Tuning a minibinder against SdhE

The target is the FAD assembly factor SdhE from Betaproteobacteria: MTELNRLRWRARRGMLELDILLLDFLEQQYPVLPSSQQIAFGALLELGDSELWDMIQTGQSAAQPEQAKIIEWLRTGKQKNESTD

The starting binder has 92 residues: SRNARVKAMFKSRIDKYLRKLRRIVESGKSVEEKIREAKALKKAFKGARKRAKKELKKLKVSKKTKKRIRNKLHLMKILLRLGLKKLEREAQ

Here is the predicted structure of the unmutated complex.
């Protein structure tokens, strides 16, 4: 059983907004992330639906920088490169 | 305050599209009908987003408020795109 399969089960929330965003991210982006961002994504999945959705909607970032990057990625639908340009 | 009223107005307008998307996805219709409806909704929101952005340029609210509303418009665009993508994959 892969870590990805475990995360897939956790990403299914039953809330449409989150299911759309989280499962697409997990499928398309997660496998190629640096380890620190993979850990950050996993930590975000521990949050409740309302809390996570509020963070995504408002853009109020998690305290940790890597979690904040993931939230912004989910909000924009676009990969932010490791480049700091 | 004016910023708060404008934020609430745009939130209400955007949330209408989220509710419509949810109704489409959760309906008992065929996946092909869902795709047609989602495409129409996405097209309607594209026009609504253009108009909302022009309206927002003219409003006397803070730069922070304008940015928050633009970001919410962009998020709804993403949800419609990915929602349609998901339906299209289900049809295959």
């Amino acid at each position: 059983m892969t870590e990805l399969n475990r995360l897939r089960w956790r990403a299914r929330r039953g809330m449409l907004e989150l299911d759309i965003l989280l499962l697409d991210f997990l499928e398309q982006q997660y496998p190629v992330l640096p380890s620190s961002q993979q850990i950050a994504f996993g930590a975000l999945l521990e949050l409740g639906d309302s809390e996570l959705w509020d963070m995504i909607q408002t853009g109020q970032s998690a305290a940790q920088p890597e979690q904040a990057k993931i939230i912004e990625w989910l909000r924009t639908g676009k990969q932010k490169n490791e480049s700091t340009d | 305050s004016r910023n708060a009223r404008v934020k609430a107005m745009f939130k209400s307008r955007i949330d209408k599209y989220l509710r419509k998307l949810r109704r489409i996805v959760e309906s008992g219709k065929s996946v092909e009908e869902k795709i047609r409806e989602a495409k129409a909704l996405k097209k309607a929101f594209k026009g609504a987003r253009k108009r909302a952005k022009k309206e927002l340029k003219k409003l006397k609210v803070s730069k922070k408020t304008k940015k928050r509303i633009r970001n919410k418009l962009h998020l709804m665009k993403i949800l419609l795109r990915l929602g349609l993508k998901k339906l299209e994959r289900e049809a295959q």

The site is mostly helical. One stretch of the target offers greasy L16, I20 and L21 beside acidic E17 and D24, while W53, I56, Q57 and R75 to G77 complete the surface. The binder meets it with its first and third helices.

All structures and changes in binding here come from computation, and none has been observed experimentally. Each round makes swaps in the parent, the best binder so far, and is judged against it.

1. What does L82H/G83Q do? Binder L82 rests on target I20 and D24, and G83 grazes I20. Prediction: the variant ranks far worse, with no reliable bound arrangement. Losing leucine's greasy contact or crowding the space beside glycine could each be responsible.

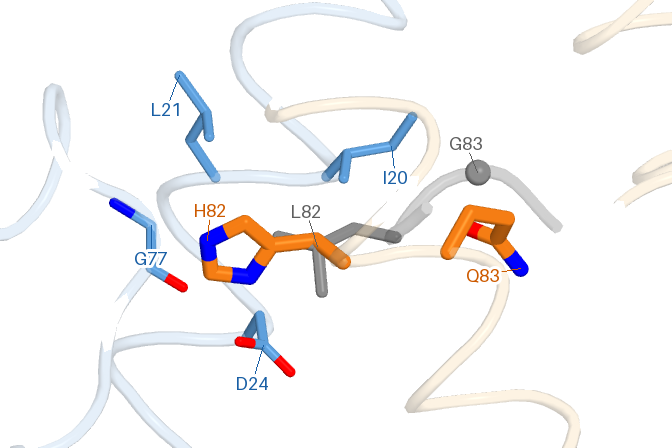
L82H/G83Q near target I20, L21, D24 and G77, with old side chains gray, new ones orange and target residues blue. In every panel, a dashed line is a polar contact in that particular model; the description keeps to bonds found in a majority of the models.

2. How about L75M/L79W? Binder L75 nestles among target W53, I56, Q57 and R75, while L79 lies against target E17, I20 and L21. Prediction: this is a far poorer predicted binder, and the model cannot place it with confidence. Both replacements are hydrophobic, which suggests that shape matters too.

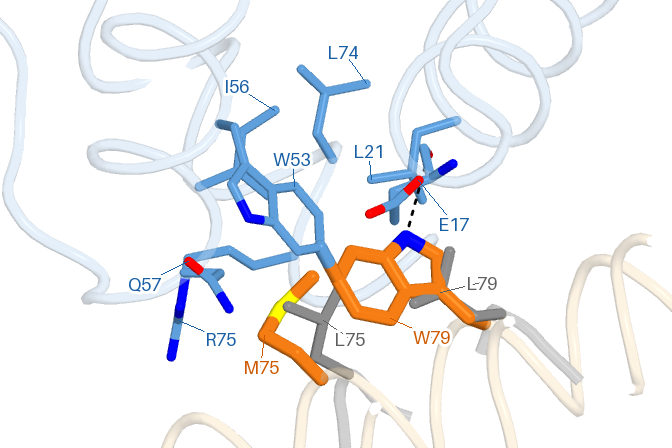
L75M/L79W with target E17, L21, W53, I56 and Q57.

3. What comes of K72L/I78L? Binder K72 brushes target Q57, and I78 sits against target T76 and G77. Prediction: the pair ranks better and becomes the parent. L72 still only skims Q57, while L78 now meets target L21 along with G77. Leucine branches farther from the backbone, which may help it reach that greasy neighbor, though neither swap is tested alone.

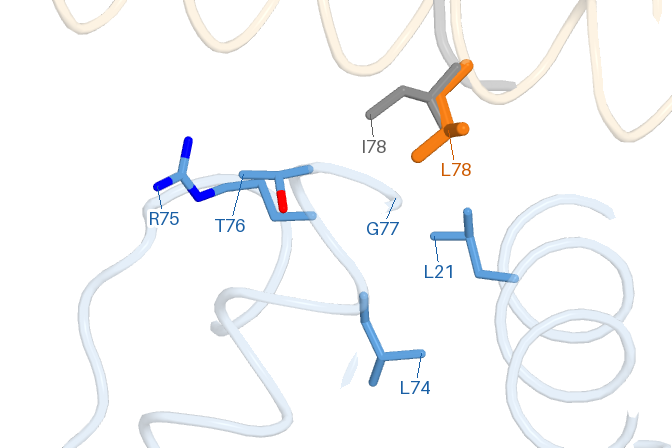
I78L beside target L21, T76 and G77.

4. What happens with L21E/K85W? The binder's L21 leans on target L16, and its K85 forms a salt bridge with target D24. Prediction: binding is far less likely, by the model, and no dependable pose emerges. A charge against L16 is plausibly costly, but tryptophan also removes the bridge and adds bulk.

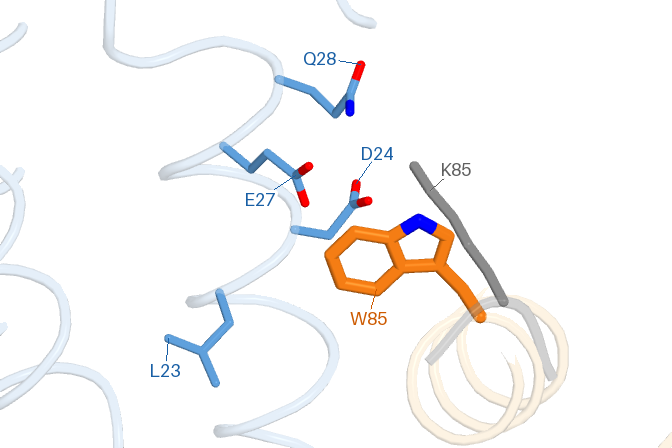
K85W laid onto the parent's pose, near target L23, D24, E27 and Q28.

5. Does R68Y/L79F suit the site? Binder R68 contacts target T58, and L79 covers target E17, I20 and L21. Prediction: it scores far below the parent, without a convincing docked structure. A second design with a ring at 79 has fared badly, hinting at limited room, although the tyrosine may contribute.

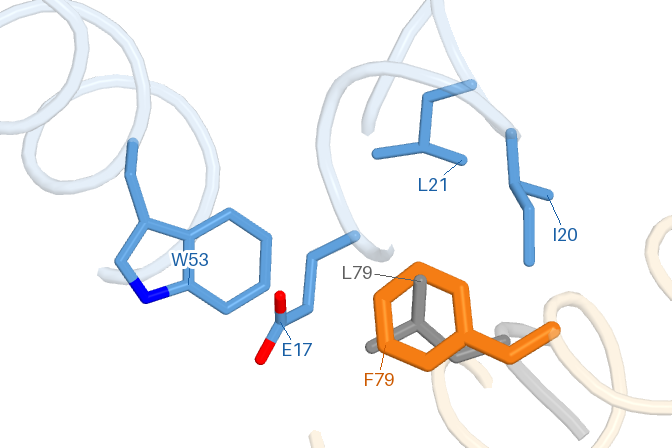
L79F among target E17, I20, L21 and W53.

6. And L75V/L82F? Binder L75 fills the patch around target W53, and L82 touches target I20 and D24. Prediction: the swaps are very harmful in the model. V75 keeps only W53, and F82 lies on target L21 and D24, away from I20. Binder L72 settles against target Q57, but L78 loses target L21. Shortening one side chain while enlarging another seems to disturb how the helix sits.

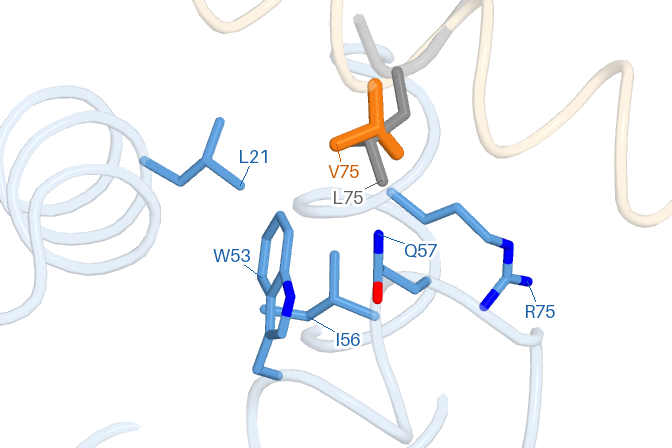
L75V with target W53, I56, Q57 and R75.

7. Where does R68D/R89S lead? Binder R68 lies on target T58, and R89 pairs with target E27. Prediction: the variant ranks about level, so the parent stays. Neither new residue holds a lasting contact with the target. These arginines at the ends of the interface appear dispensable, perhaps because exposed contacts compete with water.

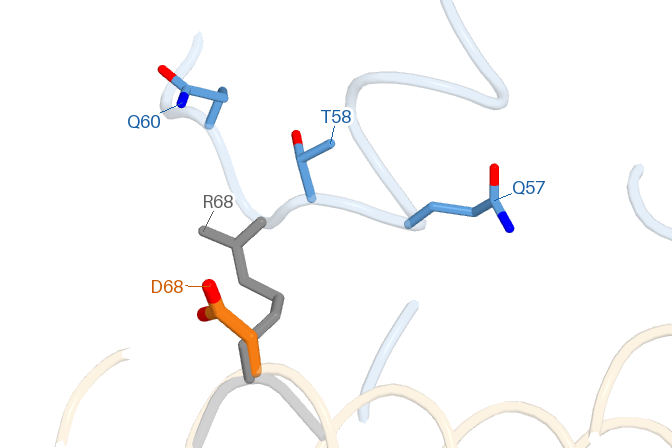
R68D near target Q57, T58 and Q60.

8. What about L18R/K85T? Binder L18 rests on target E17, and K85 bridges to target D24. Prediction: the pair is predicted to be harmless, but brings no gain and is not kept. R18 still lies along E17 and adds a salt bridge to it, while T85 loses touch with the target. One bridge may offset the other, or neither may matter much.

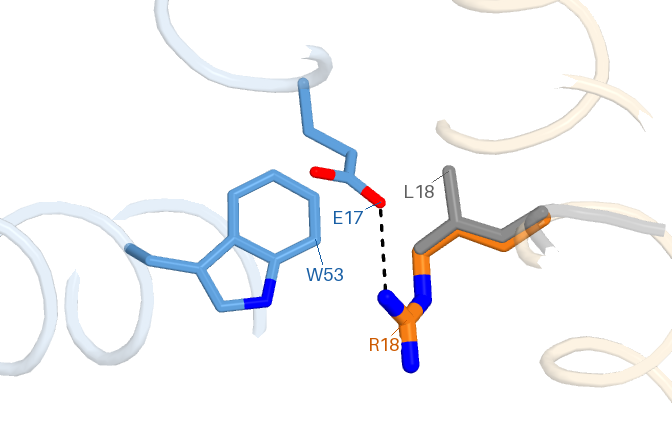
L18R beside target E17 and W53.

9. How does L72H/L82R fare? Binder L72 skims target Q57, and L82 spans target I20 and D24. Prediction: it ranks far worse. H72 remains marginal, and R82 forms a salt bridge with D24 but gives up I20. The charge pair probably cannot replace hydrophobic packing here.

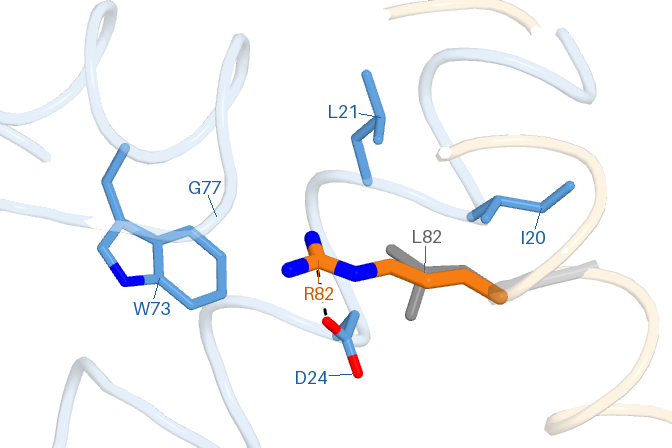
L82R with target I20, L21 and D24.

10. What follows from L18E/K86H? Binder L18 touches target E17, and K86 just reaches target I20. Prediction: the result is a much poorer predicted binder, with no trustworthy placement. Glutamate may repel E17, which would fit the tolerance of arginine at 18, but the histidine cannot be cleared of blame.

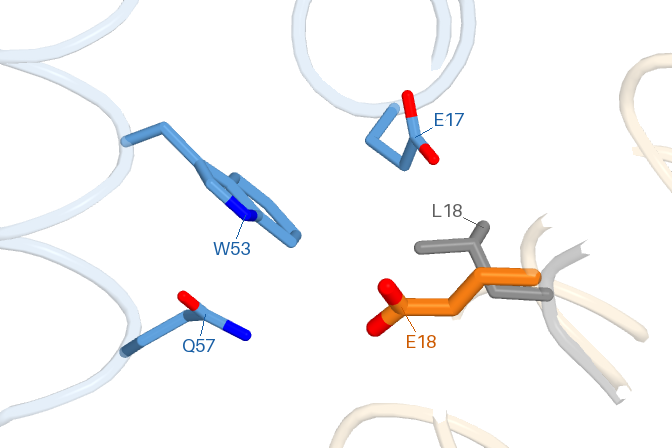
L18E near target E17, W53 and Q57.

11. What is the effect of V25A/L72I? Binder V25 sits on target L16, and L72 lightly meets target Q57. Prediction: the variant scores below the parent. Both contacts persist, so they leave the drop unexplained. Alanine may simply cover less of L16.

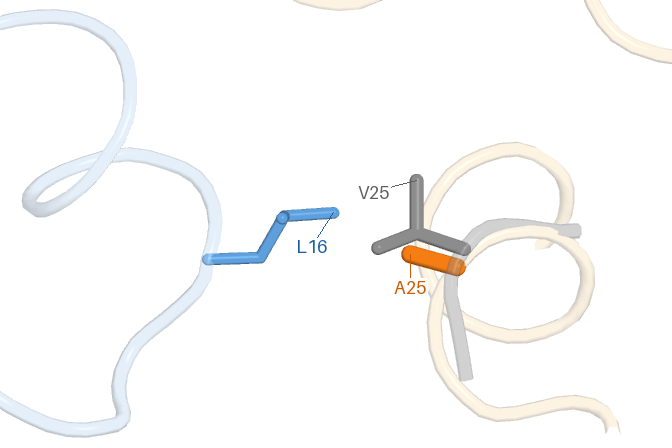
V25A against target L16.

12. How does L18R/L78S compare? Binder L18 lies on target E17, and L78 on target L21 and G77. Prediction: it is less likely to bind, by the model. R18 again bridges to E17, while S78 only grazes target T76. Since L18R was tolerated in round 8, the lost leucine packing is the likelier cause.

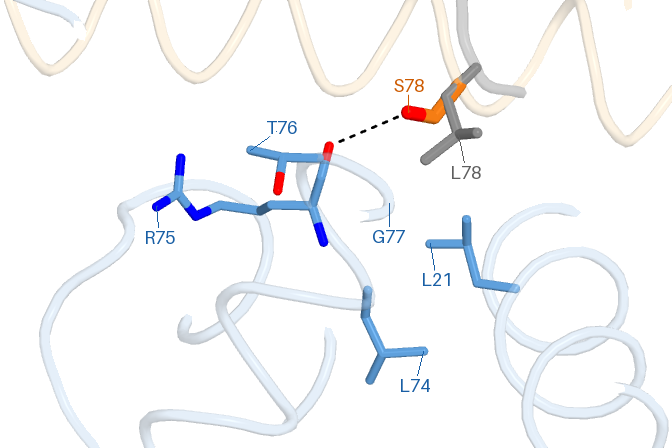
L78S near target L21, T76 and G77.

13. What does V25Y/N71G bring? Binder V25 contacts target L16, and N71 rests on target R75. Prediction: this is a better predicted binder, and it takes over as parent. Y25 stays on L16, while G71 hardly reaches R75. A broad ring may cover L16 more fully, consistent with the decline when alanine was there, but the glycine could share the credit.

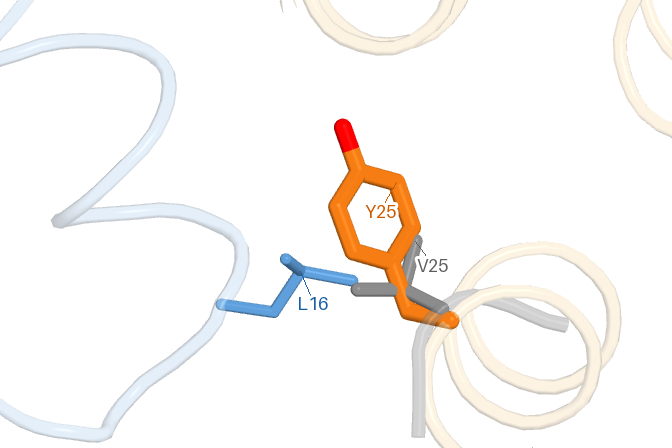
V25Y against target L16.

14. What of L79I/K86Q? Binder L79 lies across target E17, I20 and L21, and K86 brushes I20. Prediction: the pair ranks worse. I79 keeps L21 but trades E17 and I20 for target W53, and Q86 meets target L23. Target I20 gains binder Y25 and loses binder L82. Isoleucine's different branching may shift the packing, though either swap could carry the cost.

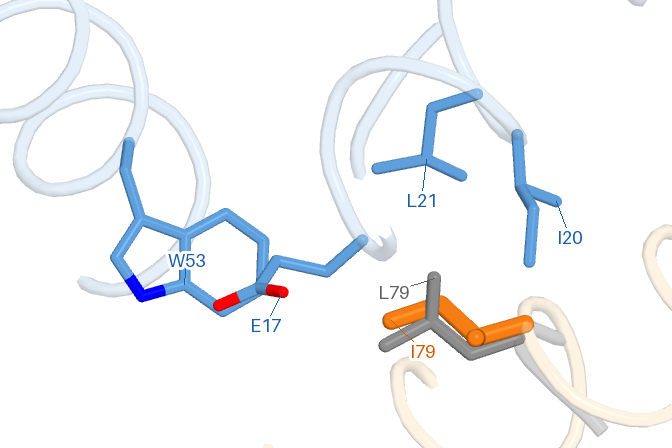
L79I among target E17, I20, L21 and W53.

15. Does S27G/K86Q change things? Binder S27 lies in a loop with no lasting target contact, and K86 grazes target I20. Prediction: it scores below the parent. G27 stays clear, while Q86 hydrogen bonds to the backbone of I20 and packs against it and target L23. Binder Y25 also reaches I20. These added contacts do not explain the decline. K86Q, shared with round 14, is a suspect, as is a floppier loop.

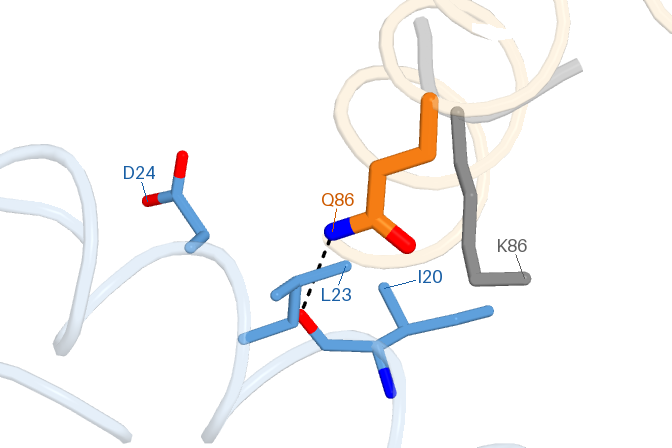
K86Q with target I20, L23 and D24.

16. What results from R81K/L82D? Binder R81 skims target K80 and N81, and L82 rests on target I20 and D24. Prediction: the swaps are predicted to be very harmful, leaving the pose uncertain. Lysine preserves the charge at 81, so suspicion falls on aspartate, which removes a greasy side chain and puts an acid near D24.

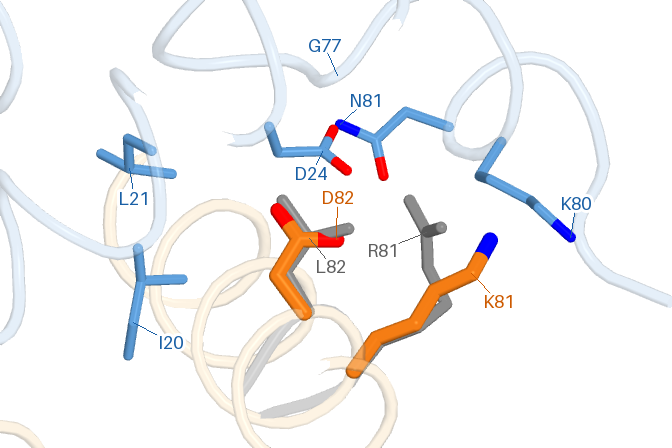
R81K/L82D laid onto the parent's pose, near target I20, D24, K80 and N81.

17. How is L78Q/L79R received? Binder L78 now touches target L21, T76 and G77, and L79 touches target E17, I20 and L21. Prediction: it ranks far worse, and no credible complex forms in the model. Polar side chains probably make poor cover for I20 and L21, even with E17 nearby to attract arginine.

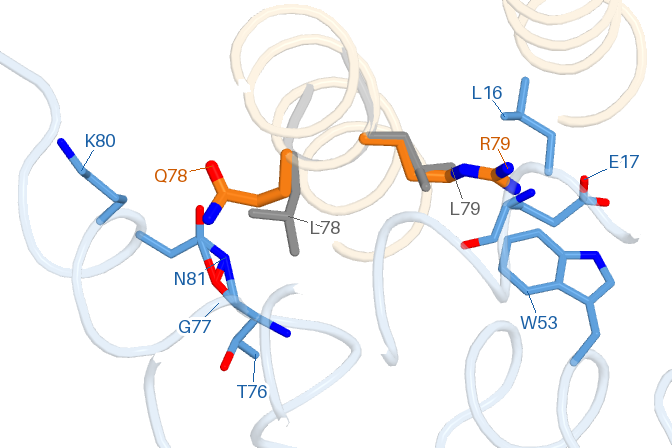
L78Q/L79R laid onto the parent's pose, near target L16, E17, W53, T76 and G77.

18. What does R68Q/L75S do? Binder R68 now only brushes target T58, while L75 sits among target W53, I56, Q57 and R75. Prediction: the variant scores far below the parent. Q68 remains peripheral. S75 hydrogen bonds to the backbone of target R75 but loses leucine's packing, and binder L82 slips off target I20. Position 68 tolerated aspartate earlier, so the serine is the likelier culprit.

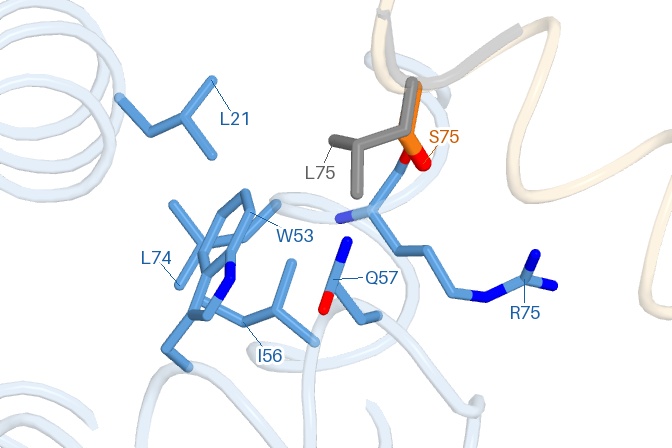
L75S with target W53, I56, Q57 and R75.

The best design is the one from round 13, carrying V25Y/N71G/K72L/I78L. It ranks far better than the start, and its predicted interface is confident: SRNARVKAMFKSRIDKYLRKLRRIYESGKSVEEKIREAKALKKAFKGARKRAKKELKKLKVSKKTKKRIRGLLHLMKLLLRLGLKKLEREAQ

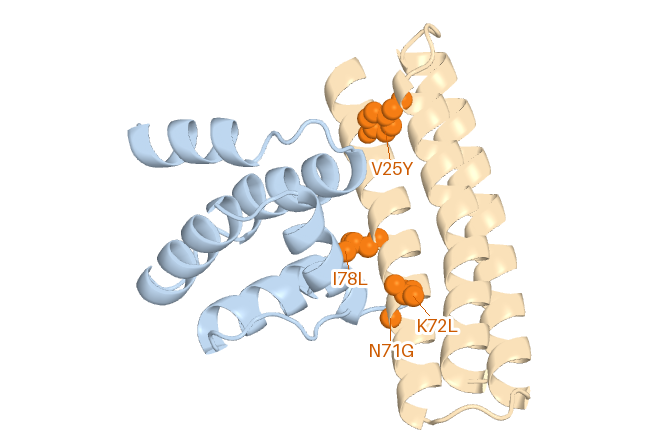
The final complex, with the target pale blue, the binder pale orange and side chains that differ from the start as orange spheres.

So what does SdhE want? Since swaps came in pairs, single positions are read by inference, but the predictions favor a row of leucines on the binder's third helix. L75 fits against target W53 and I56, L78 against target L21 and G77, L79 against target E17, I20 and L21, and L82 against target I20 and D24. Every design that replaced L75, L79 or L82 ranked worse, even with another hydrophobic residue.

On the first helix, the predictions favor covering target L16 with binder L21 and a large side chain such as Y25. The best design also keeps binder R22 paired with target E17 and binder H74 bonded to the backbone of target T76, though neither was varied. Outlying charges at binder 68, 85 and 89 look negotiable.

The predictions argue against rings at binder 79 and 82, small or polar residues in the leucine row, and acids facing target E17 or D24. Above all, they disfavor giving up well-fitted hydrophobic packing for a salt bridge or hydrogen bond.